Antibody Fv substitutions against an Aquificaceae 3-isopropylmalate dehydratase

The starting design is an antibody Fv that sits across a helix of the target and its neighbouring loops and strand. The target is 3-isopropylmalate dehydratase from Aquificaceae, possibly just one domain of it. Every structure and binding outcome here is computed, not measured.

Target: MKVKGDVVKEILEELKSLPFVEEVYITSPREGADVGLLIKGRGKASERIHDINTAVNSVATSSDNPEEWVFVSWEWEEVEGR

Starting design: VH: QVQLQESGPGLVAPSQSLSITCTVSGFPLDVSHFNWVRQPPGKGLEWLGMINVLGKTFYNSALKSRLSISKDNSKSQVFLKMNSLHTDDTARYYCARLFGRYLDYWGQGTTVTVSS VL: DIVLTQSPASLSASVGETVTITCRASGNVNNYLAWYQQKQGKSPQLLVYYASNLADGVPSRFSGSGSGTQYSLKINSLQPDDFGSYYCQHLVNGLTFGGGTKLEIK

Structure prediction before any mutation:
Amino acid sequence: MKVKGDVVKEILEELKSLPFVEEVYITSPREGADVGLLIKGRGKASERIHDINTAVNSVATSSDNPEEWVFVSWEWEEVEGR
Amino acid sequence: QVQLQESGPGLVAPSQSLSITCTVSGFPLDVSHFNWVRQPPGKGLEWLGMINVLGKTFYNSALKSRLSISKDNSKSQVFLKMNSLHTDDTARYYCARLFGRYLDYWGQGTTVTVSS
Amino acid sequence: DIVLTQSPASLSASVGETVTITCRASGNVNNYLAWYQQKQGKSPQLLVYYASNLADGVPSRFSGSGSGTQYSLKINSLQPDDFGSYYCQHLVNGLTFGGGTKLEIK
Repeated sequence: MKVKGDVVKEILEELKSLPFVEEVYITSPREGADVGLLIKGRGKASERIHDINTAVNSVATSSDNPEEWVFVSWEWEEVEGR
Repeated sequence: QVQLQESGPGLVAPSQSLSITCTVSGFPLDVSHFNWVRQPPGKGLEWLGMINVLGKTFYNSALKSRLSISKDNSKSQVFLKMNSLHTDDTARYYCARLFGRYLDYWGQGTTVTVSS
Repeated sequence: DIVLTQSPASLSASVGETVTITCRASGNVNNYLAWYQQKQGKSPQLLVYYASNLADGVPSRFSGSGSGTQYSLKINSLQPDDFGSYYCQHLVNGLTFGGGTKLEIK
């Protein structure tokens, strides 16, 4: 059984592998979530939502046992690329 | 801003199938998990199932053989199908958004009566 | 699977009274326990999440407490708008609801 910290670490790695993501910070979760993230990267939020949620949930809610899920709240901040 | 609206057939005969649509507005479907919950007249809440952000489904084990949940992200719709209806399936049917481990937004519900 | 048992099933009280509704879980739910209010003819609304946190817009006369297998919802100084049904809920292999508590005006 994976612990929450290991799941969060995997989520961060998955997000950082996305070509448009520059930085990811752990933040205080919004109501009902287990962890909060601030994701900084290139592009408009509306263009990135699907890819971000796919990356997060490919780890966070991938288990066939929902008790093992990690509920993530995330926010996006558009920044200039490098 | 966030709204969930259920739409169903109203009256259905026993042994037929029930189809209900939840239309979502105010946020994209692929950012949330959705649940179906029903409430028979004068009774409590019964969870039917959920569909997660990735489209994976989970069902109440007592009803699993009769249930199918699906969604269409492009139409912002979540669907419930229940086969082999009984009069005991008469209830108000709700869709609700799961945020964290809790249902933070509920539709108004739609009443389905199963009767000859 | 977790079973949630609410008590009492129904309760009559007067405006201004303080009432307490309980929810017992068949196993430890680690404070992942919510309360919902359902007014007559309306959809349920989230009141409390994570055992003791009030949802946005919920009056401070509502409070949740408990840990492990035993949880409570307390309503101080009942108002006419507080009458209806109350449900506890936990997420395990799906969502599990308590059987409900109907709060009626005396």

HC and LC mark the binder's heavy and light chains, each numbered sequentially rather than by an antibody scheme. CDR-H1 and CDR-H2 follow the target helix from His50 to Thr61, and CDR-H2 continues to Asp64, Pro66 and Trp69. CDR-H3 covers target Phe71 and the loop from Arg30 to Asp34, while the LC touches target Glu31, Glu67 and Phe71. Each mutant is made from, and compared with, the working design, the best one so far.

HC Leu98Asp replaces a CDR-H3 leucine that rests against target Phe71. The interface is predicted to be less stable, and the mutant is dropped. No reliable pose emerges, so new contacts cannot be read. Burying a carboxylate against an aromatic ring is probably costly.

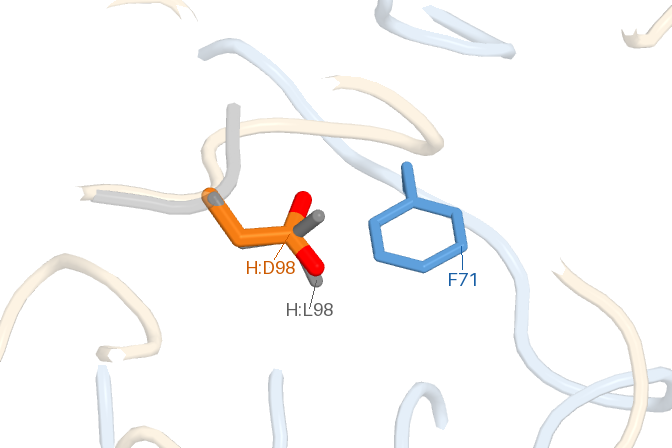
HC Leu98Asp overlaid on the earlier design's pose beside target Phe71, with the old side chain gray, the new one orange and target residues blue. Dashes in these pictures mark polar contacts in a single prediction; some don't hold up in repeat predictions, and the text doesn't count them.

LC Val92Ile lengthens a CDR-L3 side chain that lies against target Glu67. The mutant is predicted to perform on par with the working design, so valine stays. Isoleucine makes the same contact, and its extra carbon apparently finds nothing useful to cover.

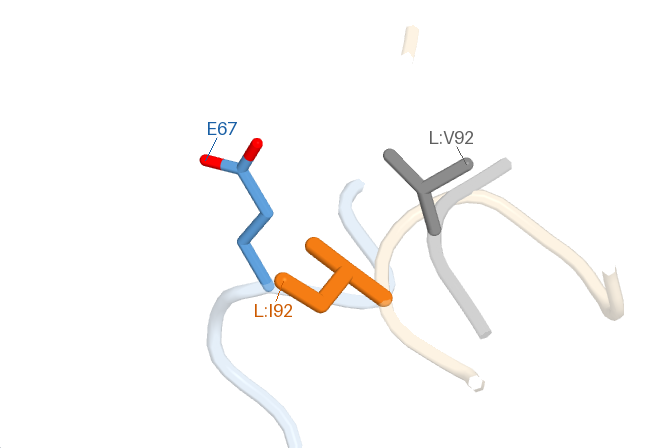
LC Val92Ile beside target Glu67.

HC Gly100Asp adds a side chain where CDR-H3 only grazes target Gly32, Ala33 and Phe71. Predicted binding moves in neither direction, and glycine stays. The aspartate forms a salt bridge with target Arg30, while HC Phe99 and LC Tyr49 lose contact with target Glu31. Those losses, and the cost of stripping water from the charges, may cancel the gain.

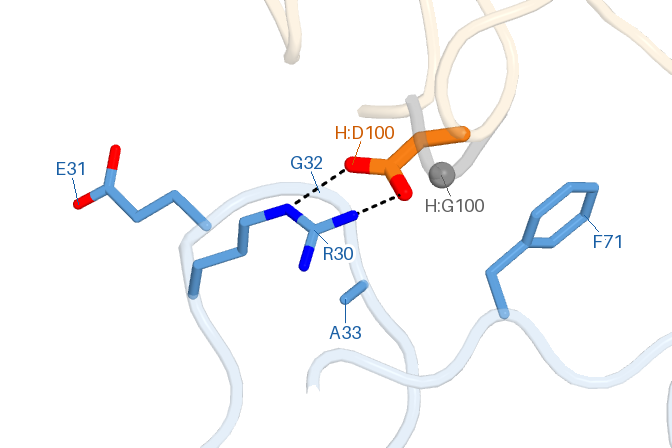
HC Gly100Asp with target Arg30, Glu31, Gly32, Ala33 and Phe71.

HC Phe58Ala and LC Leu91Asp come together. The CDR-H2 phenylalanine covers target Asp64, Pro66 and Trp69, and the CDR-L3 leucine meets target Phe71. This is probably a worse binder, and neither substitution is kept. The pose shifts, the alanine reaches only Pro66 and Trp69, and the aspartate has no lasting partner. Both changes remove hydrophobic cover, so either could be responsible.

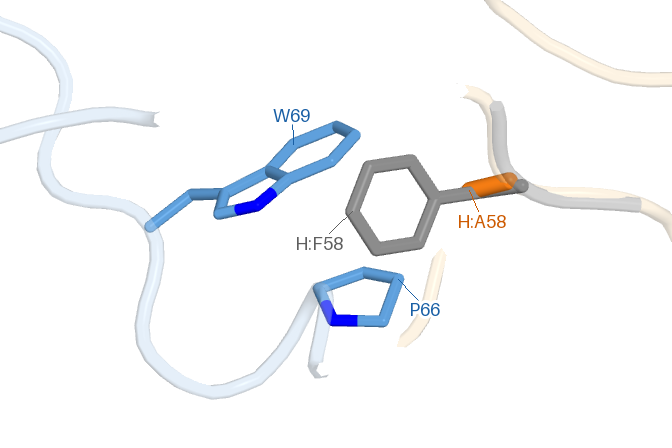
HC Phe58Ala near target Pro66 and Trp69, with the old binder overlaid on the new pose.

HC Gly100Phe returns to the glycine that skims target Gly32, Ala33 and Phe71. The modelled interface is more stable, and this becomes the working design. The ring lies against all of those residues and target Ser73, and LC Asn53 gains a hydrogen bond to target Glu31, although some packing elsewhere is lost. Given the aspartate result, this space seems to reward a large nonpolar group more than a charge.

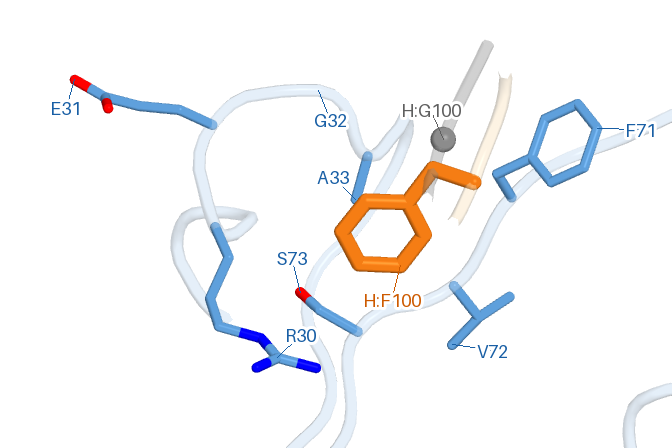
HC Gly100Phe among target residues Arg30 to Ala33 and Phe71 to Ser73.

HC Tyr102Phe and LC Tyr32Arg alter a CDR-H3 tyrosine that now just brushes target Gly32 and a CDR-L1 tyrosine that hydrogen bonds to target Asp34. In the prediction the mutant matches the working design, and both tyrosines stay. The phenylalanine remains marginal, and the arginine makes a salt bridge with Asp34. Trading one polar link for another may add little, particularly as HC Arg101 already pairs with that aspartate.

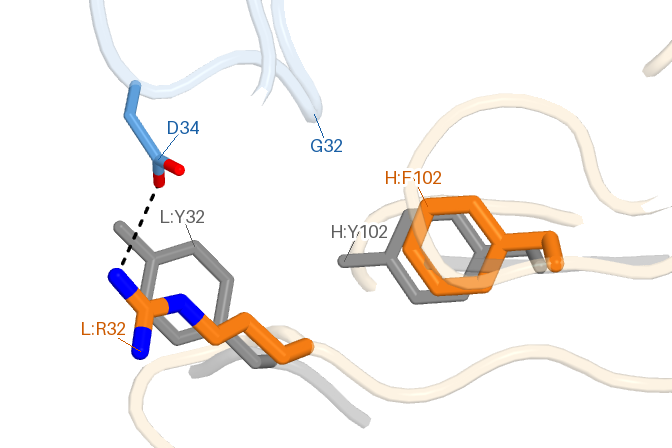
LC Tyr32Arg and HC Tyr102Phe with target Gly32 and Asp34.

HC Arg101Lys changes that CDR-H3 arginine, which also lies against target Phe71 and hydrogen bonds to the backbone of target Gly32. Predicted binding goes down, so arginine stays. Lysine keeps the salt bridge and the Phe71 contact but loses the backbone bond. Charge alone seems insufficient, perhaps because the flat guanidinium offers more hydrogen-bond donors and a broader packing surface.

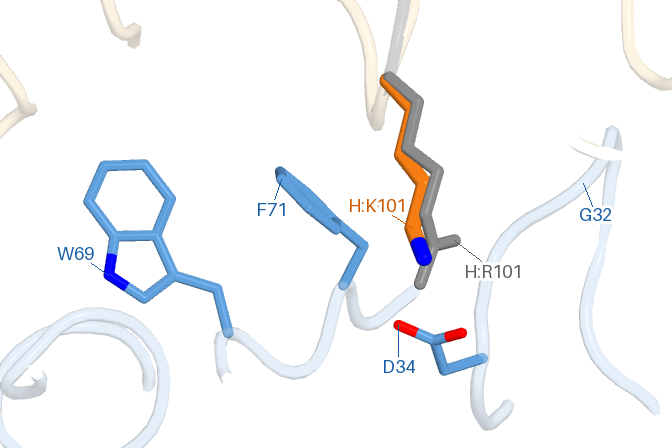
HC Arg101Lys with target Gly32, Asp34, Trp69 and Phe71.

LC Tyr49Phe removes the hydroxyl from a framework residue that leans on target Glu31. The change is probably neutral for binding and is not kept. Phenylalanine preserves the contact, which suggests that the hydroxyl contributes little.

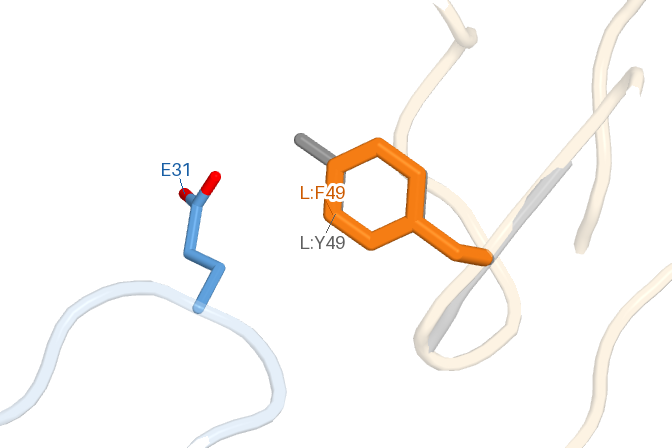
LC Tyr49Phe beside target Glu31.

HC Arg101Val puts a short, branched side chain in place of the arginine that engages target Gly32, Asp34 and Phe71. The interface is predicted to be far less stable, and arginine again stays. The complex has no dependable pose. Valine lacks both the charge and the reach that lysine retains, which plausibly explains the larger loss.

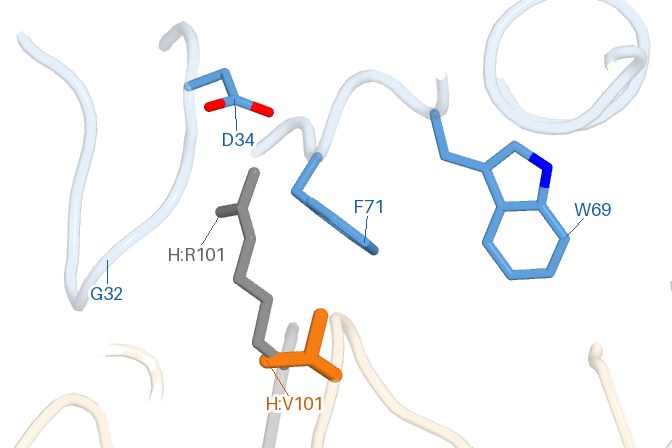
HC Arg101Val with target Gly32, Asp34, Trp69 and Phe71.

HC Tyr102Arg replaces the tyrosine at the edge of target Gly32. The mutant is predicted to outperform the working design and takes its place. The arginine hydrogen bonds to the backbone of target Glu31. HC Phe100 trades target Gly32 for Glu31 and Val72, LC Leu91 regains the target Phe71 contact it had at the start, and LC Asn53 lets go of Glu31. A long, positive donor probably suits this acidic loop better than either aromatic ring.

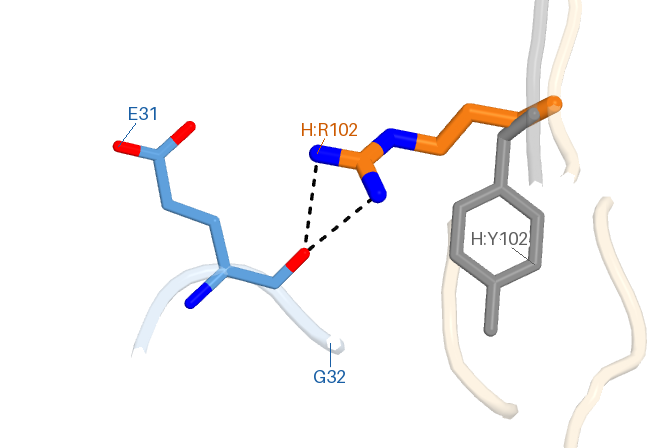
HC Tyr102Arg with target Glu31 and Gly32.

HC Leu54Ile and HC Arg102Glu reshape a CDR-H2 leucine, now touching target Ser58 and Ser62, and reverse the charge of the arginine bonded to the target Glu31 backbone. Predicted binding falls steeply, and both are discarded. Isoleucine keeps the leucine's contacts. Glutamate finds a salt bridge with target Arg30 but cannot donate the backbone bond, and HC Phe100 and LC Tyr49 both leave Glu31. The charge reversal near an acidic loop is the likelier cause, though the pairing leaves that unproven.

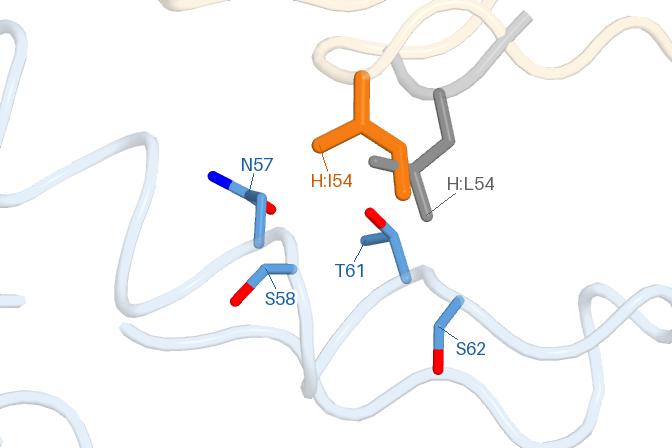
HC Leu54Ile with target Asn57, Ser58, Thr61 and Ser62.

HC Val53Pro and LC Leu91Phe change a CDR-H2 valine against target Asn57 and the leucine against target Phe71. This is probably a better binder, and both are carried forward. Proline keeps the Asn57 contact, while phenylalanine spans target Pro66, Trp69 and Phe71. HC His33 also gains a hydrogen bond to target Thr61 and contact with Trp69. Fuller aromatic packing and a stiffer CDR-H2 are both plausible reasons, and their shares cannot be separated.

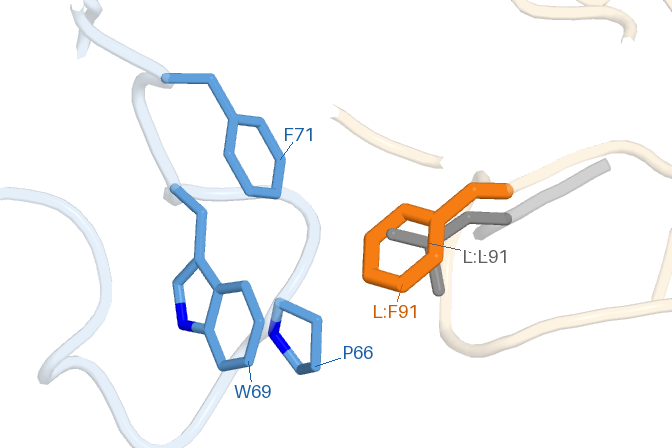
LC Leu91Phe with target Pro66, Trp69 and Phe71.

HC Val31Ile enlarges a CDR-H1 residue that touches target Asn53 and hydrogen bonds through its backbone to target Asn57. The modelled interface is about as stable as before, and the working design is unchanged. Isoleucine keeps those contacts and reaches target His50, apparently too slight an addition to matter.

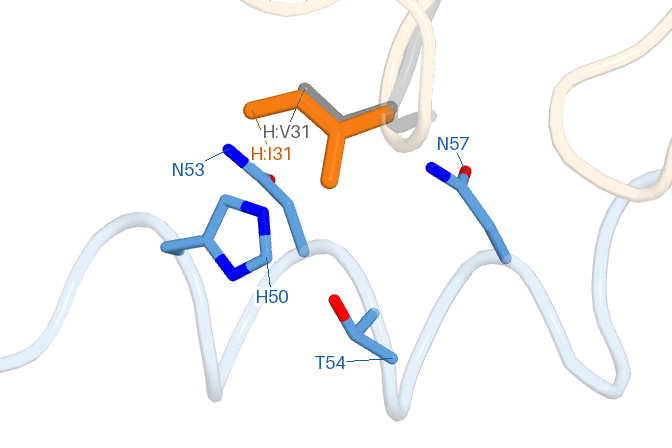
HC Val31Ile with target His50, Asn53, Thr54 and Asn57.

HC Val31Ile is next combined with HC Lys56Leu, which replaces a CDR-H2 lysine that forms a salt bridge with target Asp64. The mutant is predicted to do better than the working design, and both substitutions are kept. Isoleucine holds the valine's contacts, and leucine settles against target Ser62. HC Pro28, Asn52 and Leu54 gain packing on target His50, Trp69 and Ser58 respectively, while HC His33 loses its hydrogen bond. Since Val31Ile alone is neutral, the leucine probably drives the gain, possibly with help from the isoleucine. Closer packing here may be worth more than the salt bridge.

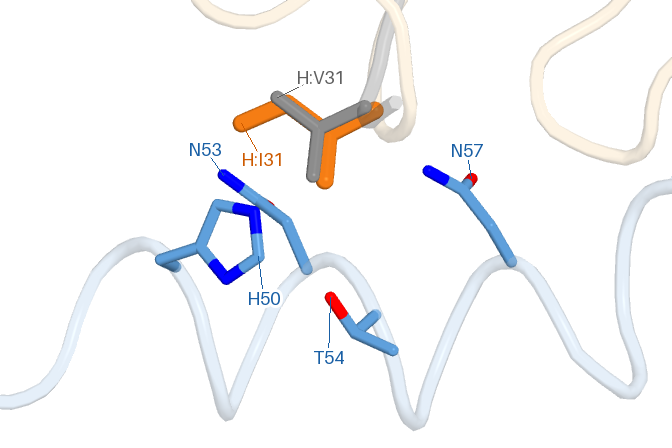
HC Val31Ile, in the double mutant, with target His50, Asn53, Thr54 and Asn57.

LC Tyr32His shortens the residue that hydrogen bonds to target Asp34. Predicted binding holds level, and tyrosine stays. Histidine only grazes target Gly32 and Asp34, so the lost bond seems dispensable, consistent with the neutral mutant carrying arginine here.

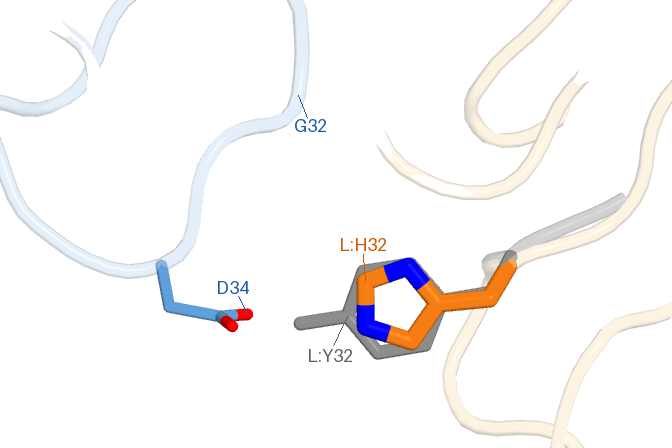
LC Tyr32His with target Gly32 and Asp34.

The best design overall carries HC Val31Ile, Val53Pro, Lys56Leu, Gly100Phe and Tyr102Arg, with LC Leu91Phe. It is predicted to bind far better than the starting design, and its interface is modelled with confidence.

Final design: VH: QVQLQESGPGLVAPSQSLSITCTVSGFPLDISHFNWVRQPPGKGLEWLGMINPLGLTFYNSALKSRLSISKDNSKSQVFLKMNSLHTDDTARYYCARLFFRRLDYWGQGTTVTVSS VL: DIVLTQSPASLSASVGETVTITCRASGNVNNYLAWYQQKQGKSPQLLVYYASNLADGVPSRFSGSGSGTQYSLKINSLQPDDFGSYYCQHFVNGLTFGGGTKLEIK

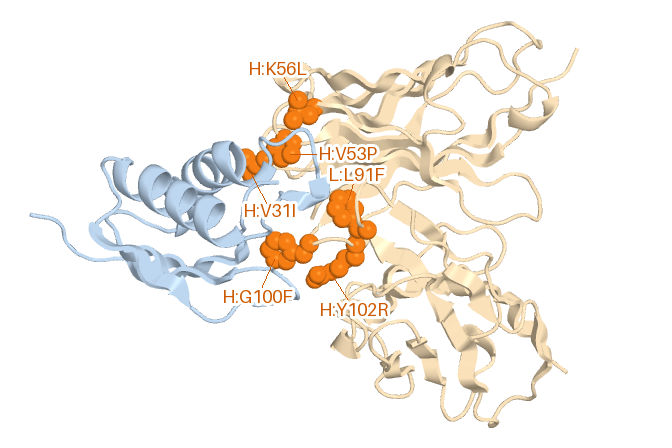
The whole final complex, with the target pale blue, the binder pale orange and side chains that differ from the start as orange spheres.

The predictions favor nonpolar cover over target Pro66, Trp69 and Phe71 and the adjoining strand. That means leucine at HC 98 and phenylalanine at HC 100, with phenylalanines at HC 58 and LC 91 supported only by paired substitutions. At the loop bearing target Glu31 and Asp34, they favor arginine at both HC 101 and HC 102. Along the helix and out to target Ser62, they favor aliphatic packing, with proline at HC 53 and leucines at HC 54 and 56, though none is tested alone. HC 31 and LC 32, 49 and 92 tolerate the changes tried. The things to avoid are aspartate against target Phe71, lysine or valine at HC 101, and probably glutamate at HC 102. A salt bridge is not by itself a reason to keep a substitution, since no mutant that adds one is predicted to bind better.